Changing a minibinder against a Pseudomonas DUF1090 protein

The surface this binder covers on its target, a DUF1090 domain-containing protein from Pseudomonas, is mostly helical and has two characters. One part is a nonpolar patch of aliphatic side chains and glycines, and the other is crowded with glutamate, lysine and arginine. All structures and binding effects described here are predicted, not measured.

Target sequence: MKVRSALTLLVTLGLATGTAQAAQPDPGLTGCAAKRSAIENQLEYARKHNNWGEIRGLEKALKENAAHCTDASLKQQREAKIAEAKAEVVERKADLVEAQAKGDKDKITKRERKLAESEAELKQAELELNK

Starting binder, 68 residues in four helices: SPFNALARKVKDYVRERGLSRNPSAAEVRRFFREVSDDDDESDAVREERRSLRRTFSNEELFQILLNA

Predicted complex (target, then binder):
Amino acid sequence: MKVRSALTLLVTLGLATGTAQAAQPDPGLTGCAAKRSAIENQLEYARKHNNWGEIRGLEKALKENAAHCTDASLKQQREAKIAEAKAEVVERKADLVEAQAKGDKDKITKRERKLAESEAELKQAELELNK
Amino acid sequence: SPFNALARKVKDYVRERGLSRNPSAAEVRRFFREVSDDDDESDAVREERRSLRRTFSNEELFQILLNA
């Protein structure tokens, strides 16, 4: 007989503060155009803060997006991200079960937090699929 | 900055393991798994990593940080 514990999960859709607005694309865009816009907005933020390493990395990413992004390849990439996020959830569930079997309360709390984080990342990846 | 901290972690990872500048997808996944499992990661670094992952794939983010 399999007994599942009640999982108290606080689902938050909060964005990271600090750079959250700068990382978002302009409204009304989808696909590679939206991704380009998000990169450009993040780059504007990095320039305002004189973060030269971030500027260098983002300028390269913008060039790569311009050269290689297609809406089809971006969708394929997002599908792969969803698959990876699902696998992460499976692994975090197994980690939690292991900690529960050992009765280590500190590990249980940490593994519950890691599981919740992985579930939020999966949900976010699914939301991004058609953006 | 949290970005610079992540960039240092990527560069250390490549150097310590003798990896090329174009590691395999498996090596990149291992890096992000190890960062995610690090109990000493600050909240600021975790939030920066999560925010960047909303825009970039693991492979893209790894390269951005490596070339920073």
């Amino acid at each position: 007989m399999k007994v599942r514990s009640a999982l108290t999960l606080l689902v938050t859709l909060g964005l990271a503060t600090g750079t959250a607005q700068a990382a978002q694309p302009d409204p009304g865009l989808t696909g590679c155009a939206a991704k380009r816009s998000a990169i450009e907005n993040q780059l504007e933020y990095a320039r305002k803060h004189n973060n030269w390493g971030e500027i260098r990395g983002l300028e390269k990413a913008l060039k790569e997006n311009a050269a290689h992004c297609t809406d089809a390849s971006l969708k394929q990439q997002r599908e792969a991200k969803i698959a990876e996020a699902k696998a992460e959830v499976v692994e975090r569930k197994a980690d939690l079960v292991e900690a529960q079997a050992k009765g280590d309360k500190d590990k249980i709390t940490k593994r519950e937090r890691k599981l919740a984080e992985s579930e939020a990342e999966l949900k976010q990846a699914e939301l991004e699929l058609n953006k | 900055s949290p970005f610079n901290a992540l960039a240092r972690k990527v560069k250390d990872y490549v150097r310590e393991r003798g990896l090329s500048r174009n590691p395999s997808a498996a090596e990149v996944r291992r890096f992000f798994r190890e960062v995610s499992d690090d109990d000493d990661e600050s909240d600021a670094v975790r939030e920066e990593r999560r925010s960047l992952r909303r825009t970039f794939s693991n492979e893209e983010l790894f390269q951005i940080l490596l070339n920073a």

At the outset, binder Phe56 sits among target Lys35, Ile39, Leu58 and Ala61, and binder Glu60 pairs with that same lysine. Binder Phe3 rests on target Glu54, while binder Arg33 reaches the target's acidic Glu88, Glu91 and Asp95. Each design below modifies the working design, the best so far, beginning with this one. Residues belong to the binder unless assigned to the target.

1. With Asp39 to Glu and Ala68 to Leu, the predicted interface is worse than that of the starting design. Both loop residues keep their partners, target Lys110 and Gly53 respectively. Elsewhere Arg33 stops packing against target Arg92, and Ser57 against target Gln77, so the larger side chains may disturb how the binder sits.

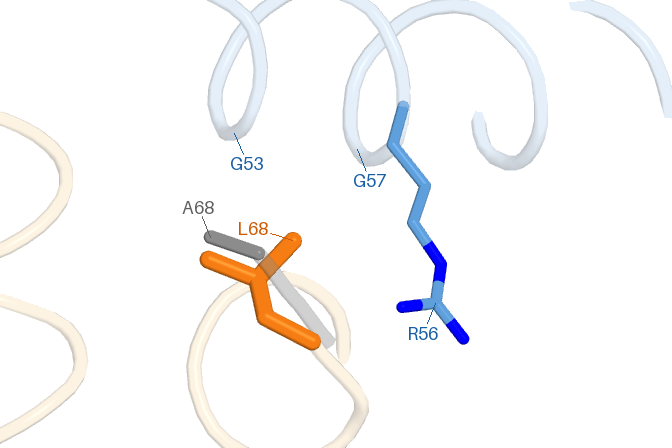
Ala68 to Leu near target Gly53, Arg56 and Gly57, with the old side chain gray, the new one orange and target residues blue. These views use one predicted model apiece and draw its polar contacts as dashes; only those that persist from model to model count as bonds in the text.

2. Changing Arg46 to Asn and Glu47 to Tyr is neutral for predicted affinity, and the working design stays. In helix 3, Arg46 only grazes target Glu117 and Glu47 has no steady partner. Neither replacement finds one, so little seems to be at stake.

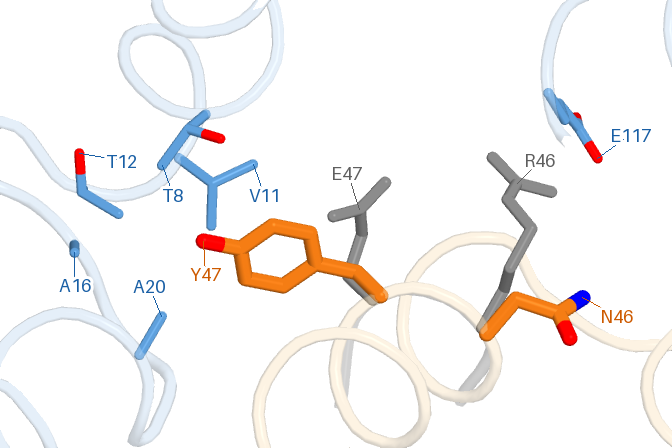
Arg46 to Asn and Glu47 to Tyr, with target Thr12, Ala16, Ala20 and Glu117.

3. I expect Phe3 to Leu, Glu48 to Asp and Arg53 to Lys together to weaken binding. Leu3 still meets target Glu54, and Lys53 keeps the backbone hydrogen bond to target Lys81. Asp48 even trades a like-charge approach to target Glu54 for a hydrogen bond to target Thr19. The contacts don't explain the loss, though leucine may cover the surface less well than a ring.

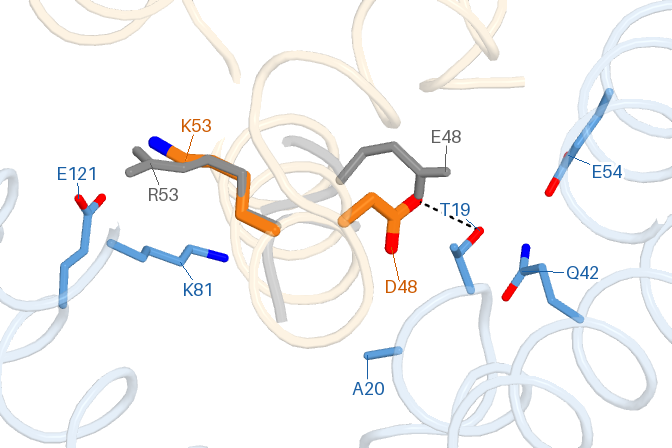
Glu48 to Asp and Arg53 to Lys, with target Thr19, Glu54 and Lys81.

4. With Ser57 to Tyr, Glu60 to Tyr and Asn67 to Thr, computed binding comes out far weaker. The original residues touch target Gln77, Lys35 and Lys60 respectively. The altered binder cannot be placed reliably, so its contacts are unknown, but tyrosine cannot supply the salt bridge that Glu60 makes.

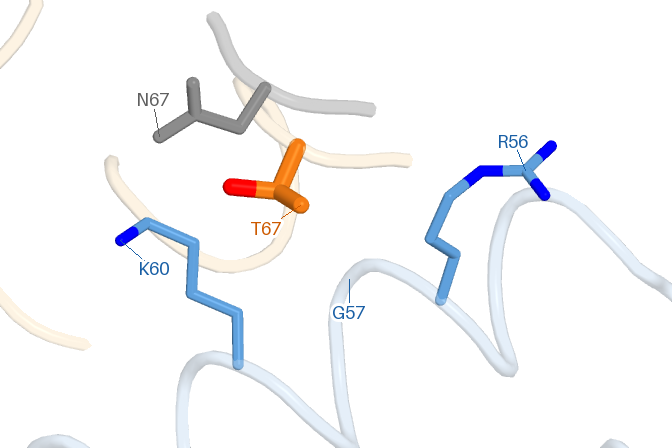
Asn67 to Thr, with target Arg56, Gly57 and Lys60.

5. As for Ser36 to Gly and Glu60 to Ile, the binder is predicted to end up binding far worse. Gly36, in helix 2, gives up hydrogen bonds to target Arg92 and Lys114 and may loosen the helix. Ile60 leans on target Ile39 in place of the salt bridge to target Lys35, and Phe56 loses target Leu58.

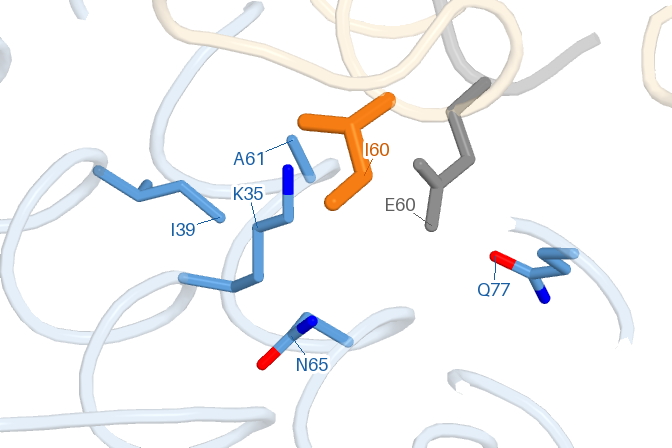
Glu60 to Ile, with target Lys35, Ile39 and Gln77.

6. Asn4 to Arg and Ser36 to Asp give a modelled interface poorer than the working design's. Arg4 loses a faint contact with target Asn51. Asp36 keeps the backbone hydrogen bond to target Lys114 but drops the bond to target Arg92, forming no salt bridge despite the complementary charge.

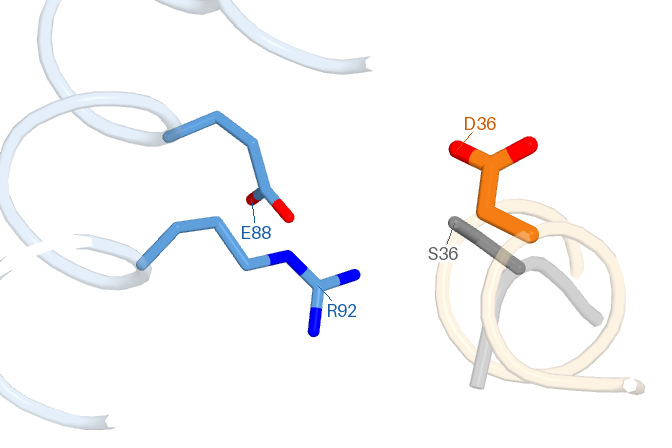
Ser36 to Asp, with target Glu88 and Arg92.

7. Changing Phe3 to Leu and Arg46 to Ser sharply reduces predicted affinity. Leu3 stays on target Glu54, and Ser46 gives up only a marginal contact. Farther off, Asp39 moves its charge pairing from target Lys110 to target Lys107 and Arg111, while Arg33 and Ser57 lose some packing. That suggests a shifted binder, though the size of the drop is hard to explain.

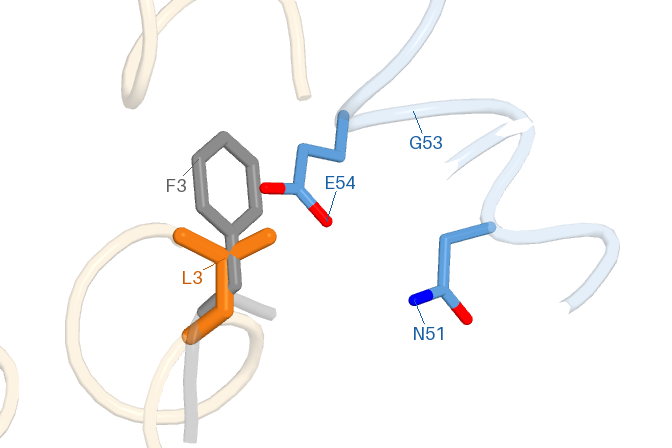
Phe3 to Leu, with target Asn51, Gly53 and Glu54.

8. My expectation is that Asn4 to Leu, Arg33 to Lys and Glu60 to Leu greatly weaken binding. No trustworthy arrangement of the complex emerges. Asn4 has little contact to lose, so I suspect the other two changes, which disturb salt bridges on both parts of the target surface.

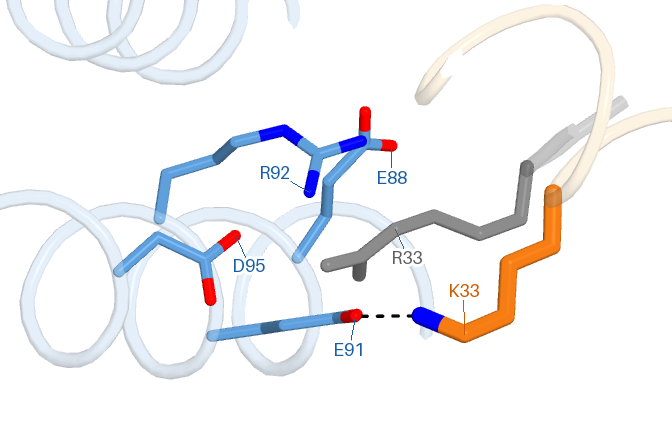
Arg33 to Lys, with target Glu88, Glu91, Arg92 and Asp95.

9. With Ser57 to Thr and Ala68 to Tyr, modelled binding comes out much weaker. Thr57 still lies against target Gln77, and Tyr68 spreads from target Gly53 onto its neighbour Glu54. Neither looks harmful locally, but Arg33 loses target Arg92 and Asp95, so the cost may be paid across the interface.

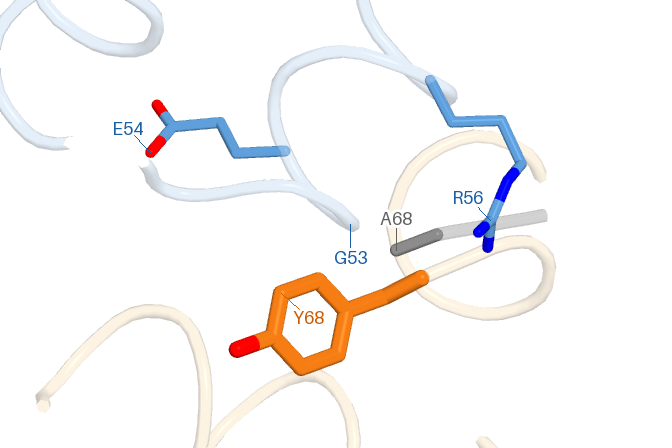
Ala68 to Tyr, with target Gly53, Glu54 and Arg56.

10. After Glu48 to Tyr and Leu52 to Met, the binder is predicted to bind better. In helix 3, Glu48 sits close to the like charge of target Glu54, whereas Tyr48 hydrogen bonds to that carboxylate and meets target Ala20 through packing and a backbone hydrogen bond. Leu52 only skims target Gln42, while Met52 rests on target Ala22, and Ser51 joins the same loop. Relieved repulsion and added packing plausibly both help. Both changes enter the working design.

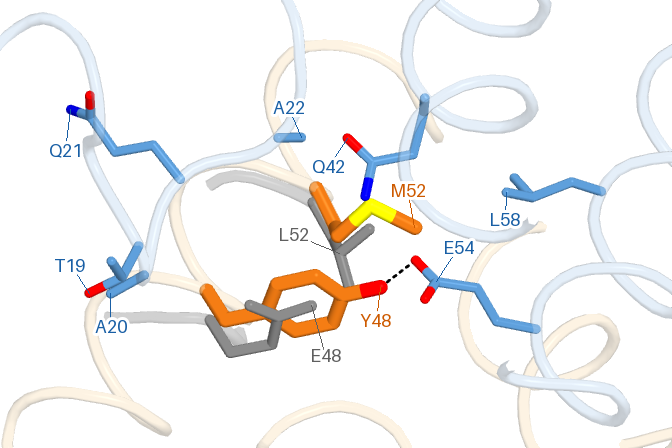
Glu48 to Tyr and Leu52 to Met, with target Ala20, Ala22, Gln42 and Glu54.

11. For Glu47 to Arg and Thr55 to Val, the predicted interface about equals the working design's, and neither is kept. Val55 settles against target Ala23 and Ala38, where threonine made only glancing contacts, but positions 47 and 48 both let go of target Ala20. Gain and loss may cancel.

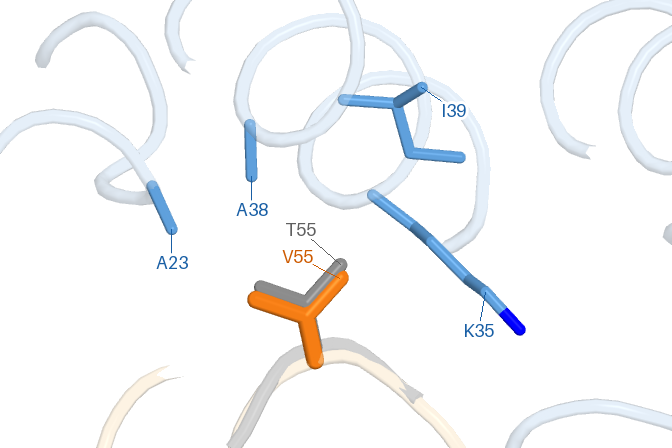
Thr55 to Val, with target Ala23, Lys35, Ala38 and Ile39.

12. Changing Phe3 to Leu, Phe56 to Tyr and Ala68 to Val lowers computed affinity. Tyr56 keeps target Ile39 and hydrogen bonds to target Gln42, but leaves target Lys35, Leu58 and Ala61, as if the hydroxyl draws the ring out of its nonpolar seat. Leu3 also loses target Gly53, which Val68 still touches.

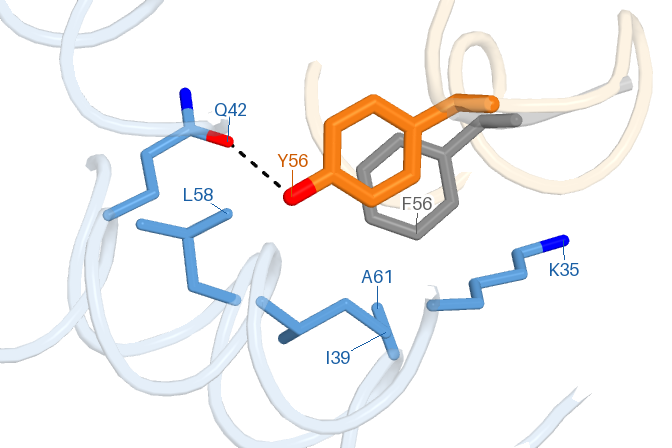
Phe56 to Tyr, with target Ile39, Gln42, Leu58 and Ala61.

13. I expect Arg33 to Lys with Thr55 to Ala to weaken binding severely. Lys33 touches target Glu91 but makes none of arginine's salt bridges, while staying near the positive target Arg92. Position 55 is peripheral before and after. Charge alone is probably not enough here, since a broad guanidinium can span carboxylates that a single amine cannot.

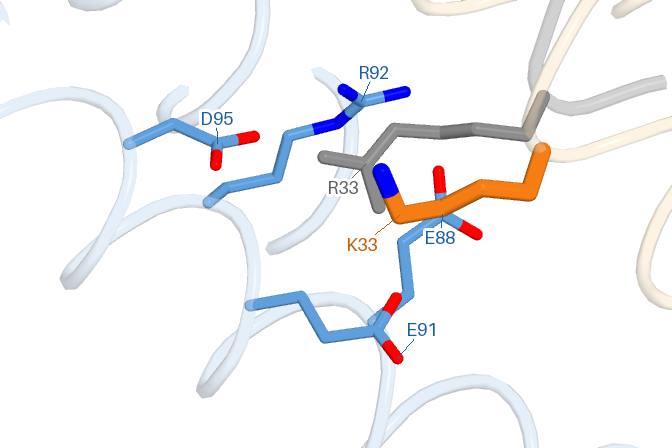
Arg33 to Lys beside target Glu88, Glu91, Arg92 and Asp95.

14. With Arg33 to Asn and Glu60 to Asn, predicted binding comes out far weaker. Asn33 scarcely reaches the target's acidic cluster, and Asn60 has no steady partner in place of target Lys35. Short neutral amides appear to lack both the reach and the charge these sites call for.

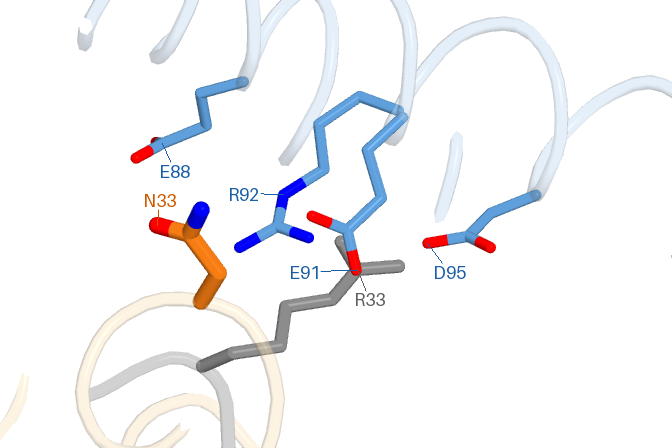
Arg33 to Asn, with target Glu88, Glu91, Arg92 and Asp95.

15. As for Arg54 to Gly and Ala68 to Leu, the modelled binder does about as well as before, and the working design stands. Gly54 gives up packing on target Gln124 and Glu128, and Leu68 comes away from target Gly53. Those contacts seem to contribute little.

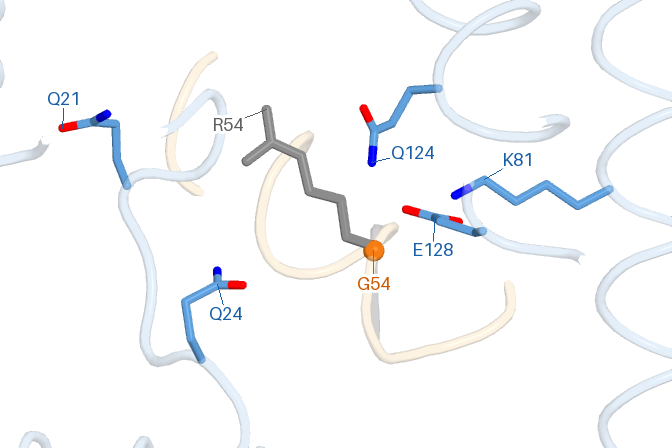
Arg54 to Gly, with target Lys81, Gln124 and Glu128.

16. Asn58 to Lys, Ile64 to Val and Leu65 to Phe give a predicted interface better than the working design's. All lie in helix 4: Lys58 still only brushes target Glu84, Val64 keeps target Gly57 but loses target Ala61, and Phe65 makes no steady contact. Asn4 gains target Asn51 and Asn67 gains target Lys60, while other contacts go, including Arg33's bridge to target Glu88. The contacts offer no clear explanation, though longer-range attraction or better internal packing is possible. All three changes are carried forward.

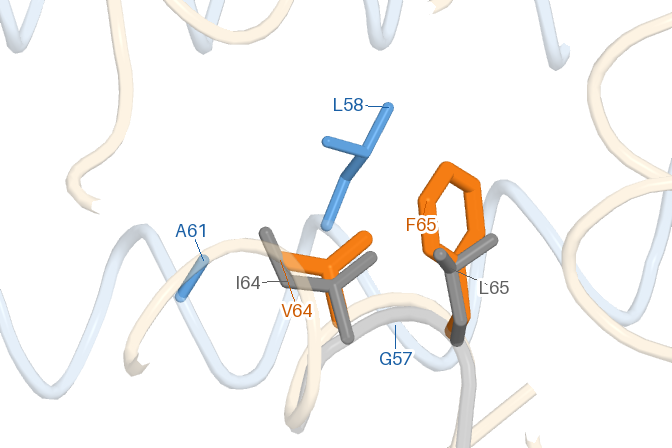
Ile64 to Val and Leu65 to Phe, with target Gly57, Leu58 and Ala61.

17. Changing Ser36 to Glu, Asp39 to Lys and Ala68 to Ile has little effect on predicted affinity, and none is kept. Glu36 retains the backbone bond to target Lys114 but approaches the like charge of target Glu117. Ile68 gains a backbone hydrogen bond to target Lys60. Lys39 abandons the salt bridge to target Lys110, which seems either dispensable or compensated.

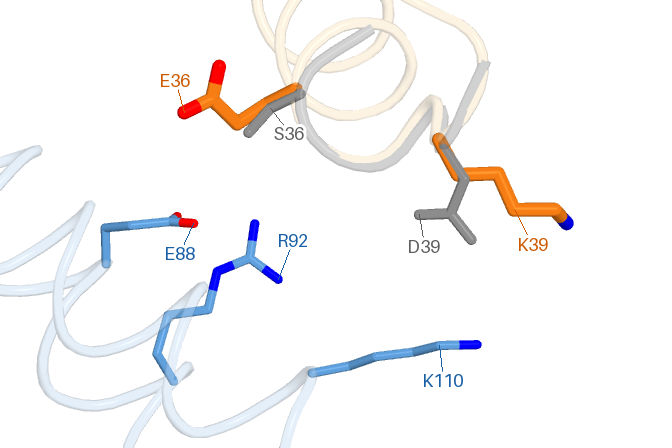
Ser36 to Glu and Asp39 to Lys, with target Glu88, Arg92 and Lys110.

18. Phe3 to Glu with Arg53 to Phe is expected to weaken binding greatly. Glu3 hydrogen bonds to target Asn51, but leaves target Gly53 and puts a negative charge beside target Glu54, a likely penalty. Phe53 keeps the backbone bond to target Lys81 without arginine's packing there, so it may share the blame.

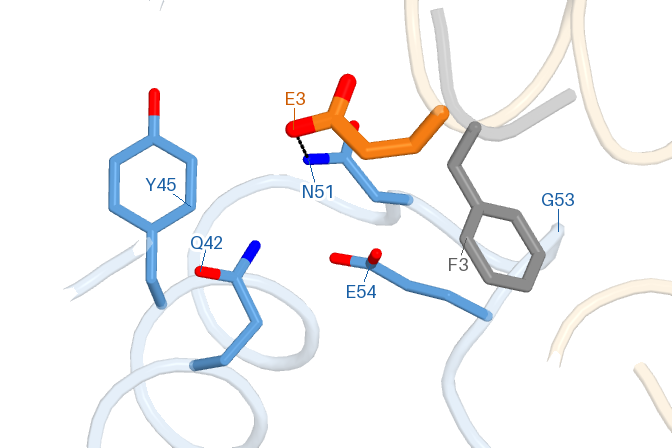
Phe3 to Glu, with target Asn51, Gly53 and Glu54.

19. With Arg54 to Thr and Thr55 to Ile, computed binding comes out about equal, leaving the working design in place. Thr54 still meets target Gln124 and Glu128, and Ile55 picks up target Ala22 and Ala38, while Asn4 loses its bond to target Asn51. As with valine, extra packing at position 55 comes with no net gain.

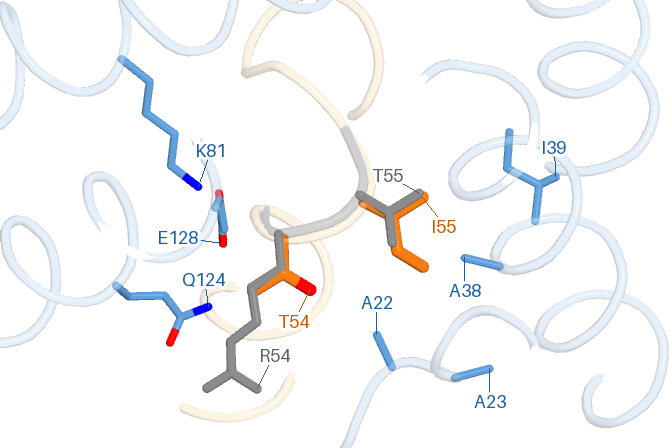
Arg54 to Thr and Thr55 to Ile, with target Ala22, Ala38, Gln124 and Glu128.

The best overall is design 16, predicted to bind better than the start. It carries Glu48 to Tyr, Leu52 to Met, Asn58 to Lys, Ile64 to Val and Leu65 to Phe.

Final sequence: SPFNALARKVKDYVRERGLSRNPSAAEVRRFFREVSDDDDESDAVREYRRSMRRTFSKEELFQVFLNA

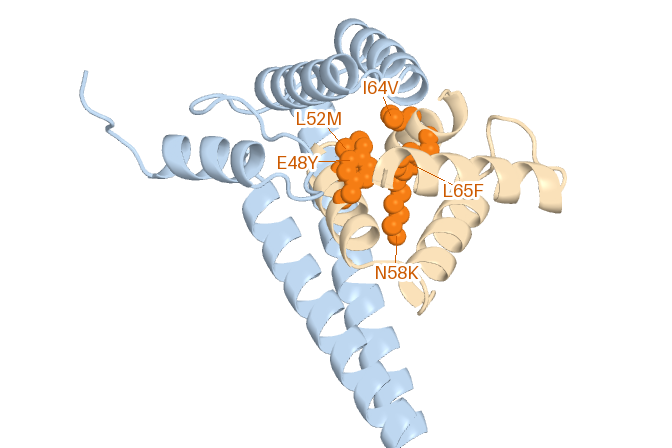
The final complex, with the target pale blue, the binder pale orange and side chains that differ from the start as orange spheres.

No change is tested alone, so what this target wants at each position is an inference. The predictions most consistently favor two charged anchors: arginine at binder position 33, facing the acidic cluster around target Glu91, and glutamate at 60, facing target Lys35. Every design replacing either fares far worse, even with lysine at 33. They also favor phenylalanine at 3, over target Gly53 and Glu54, and, on thinner evidence, at 56, among target Ile39, Leu58 and Ala61.

The predicted gains come with a hydrogen-bonding tyrosine at 48 and a flexible, nonpolar methionine at 52, which together engage the target's Ala20 to Ala22 loop, and with Lys58, Val64 and Phe65 as a set. Positions 47 and 54 tolerate quite different side chains, and 55 accepts branched nonpolar ones. The predictions argue against acidic side chains next to target Glu54, a hydroxyl on the ring at 56, and trading either anchor's salt bridges for nonpolar contact.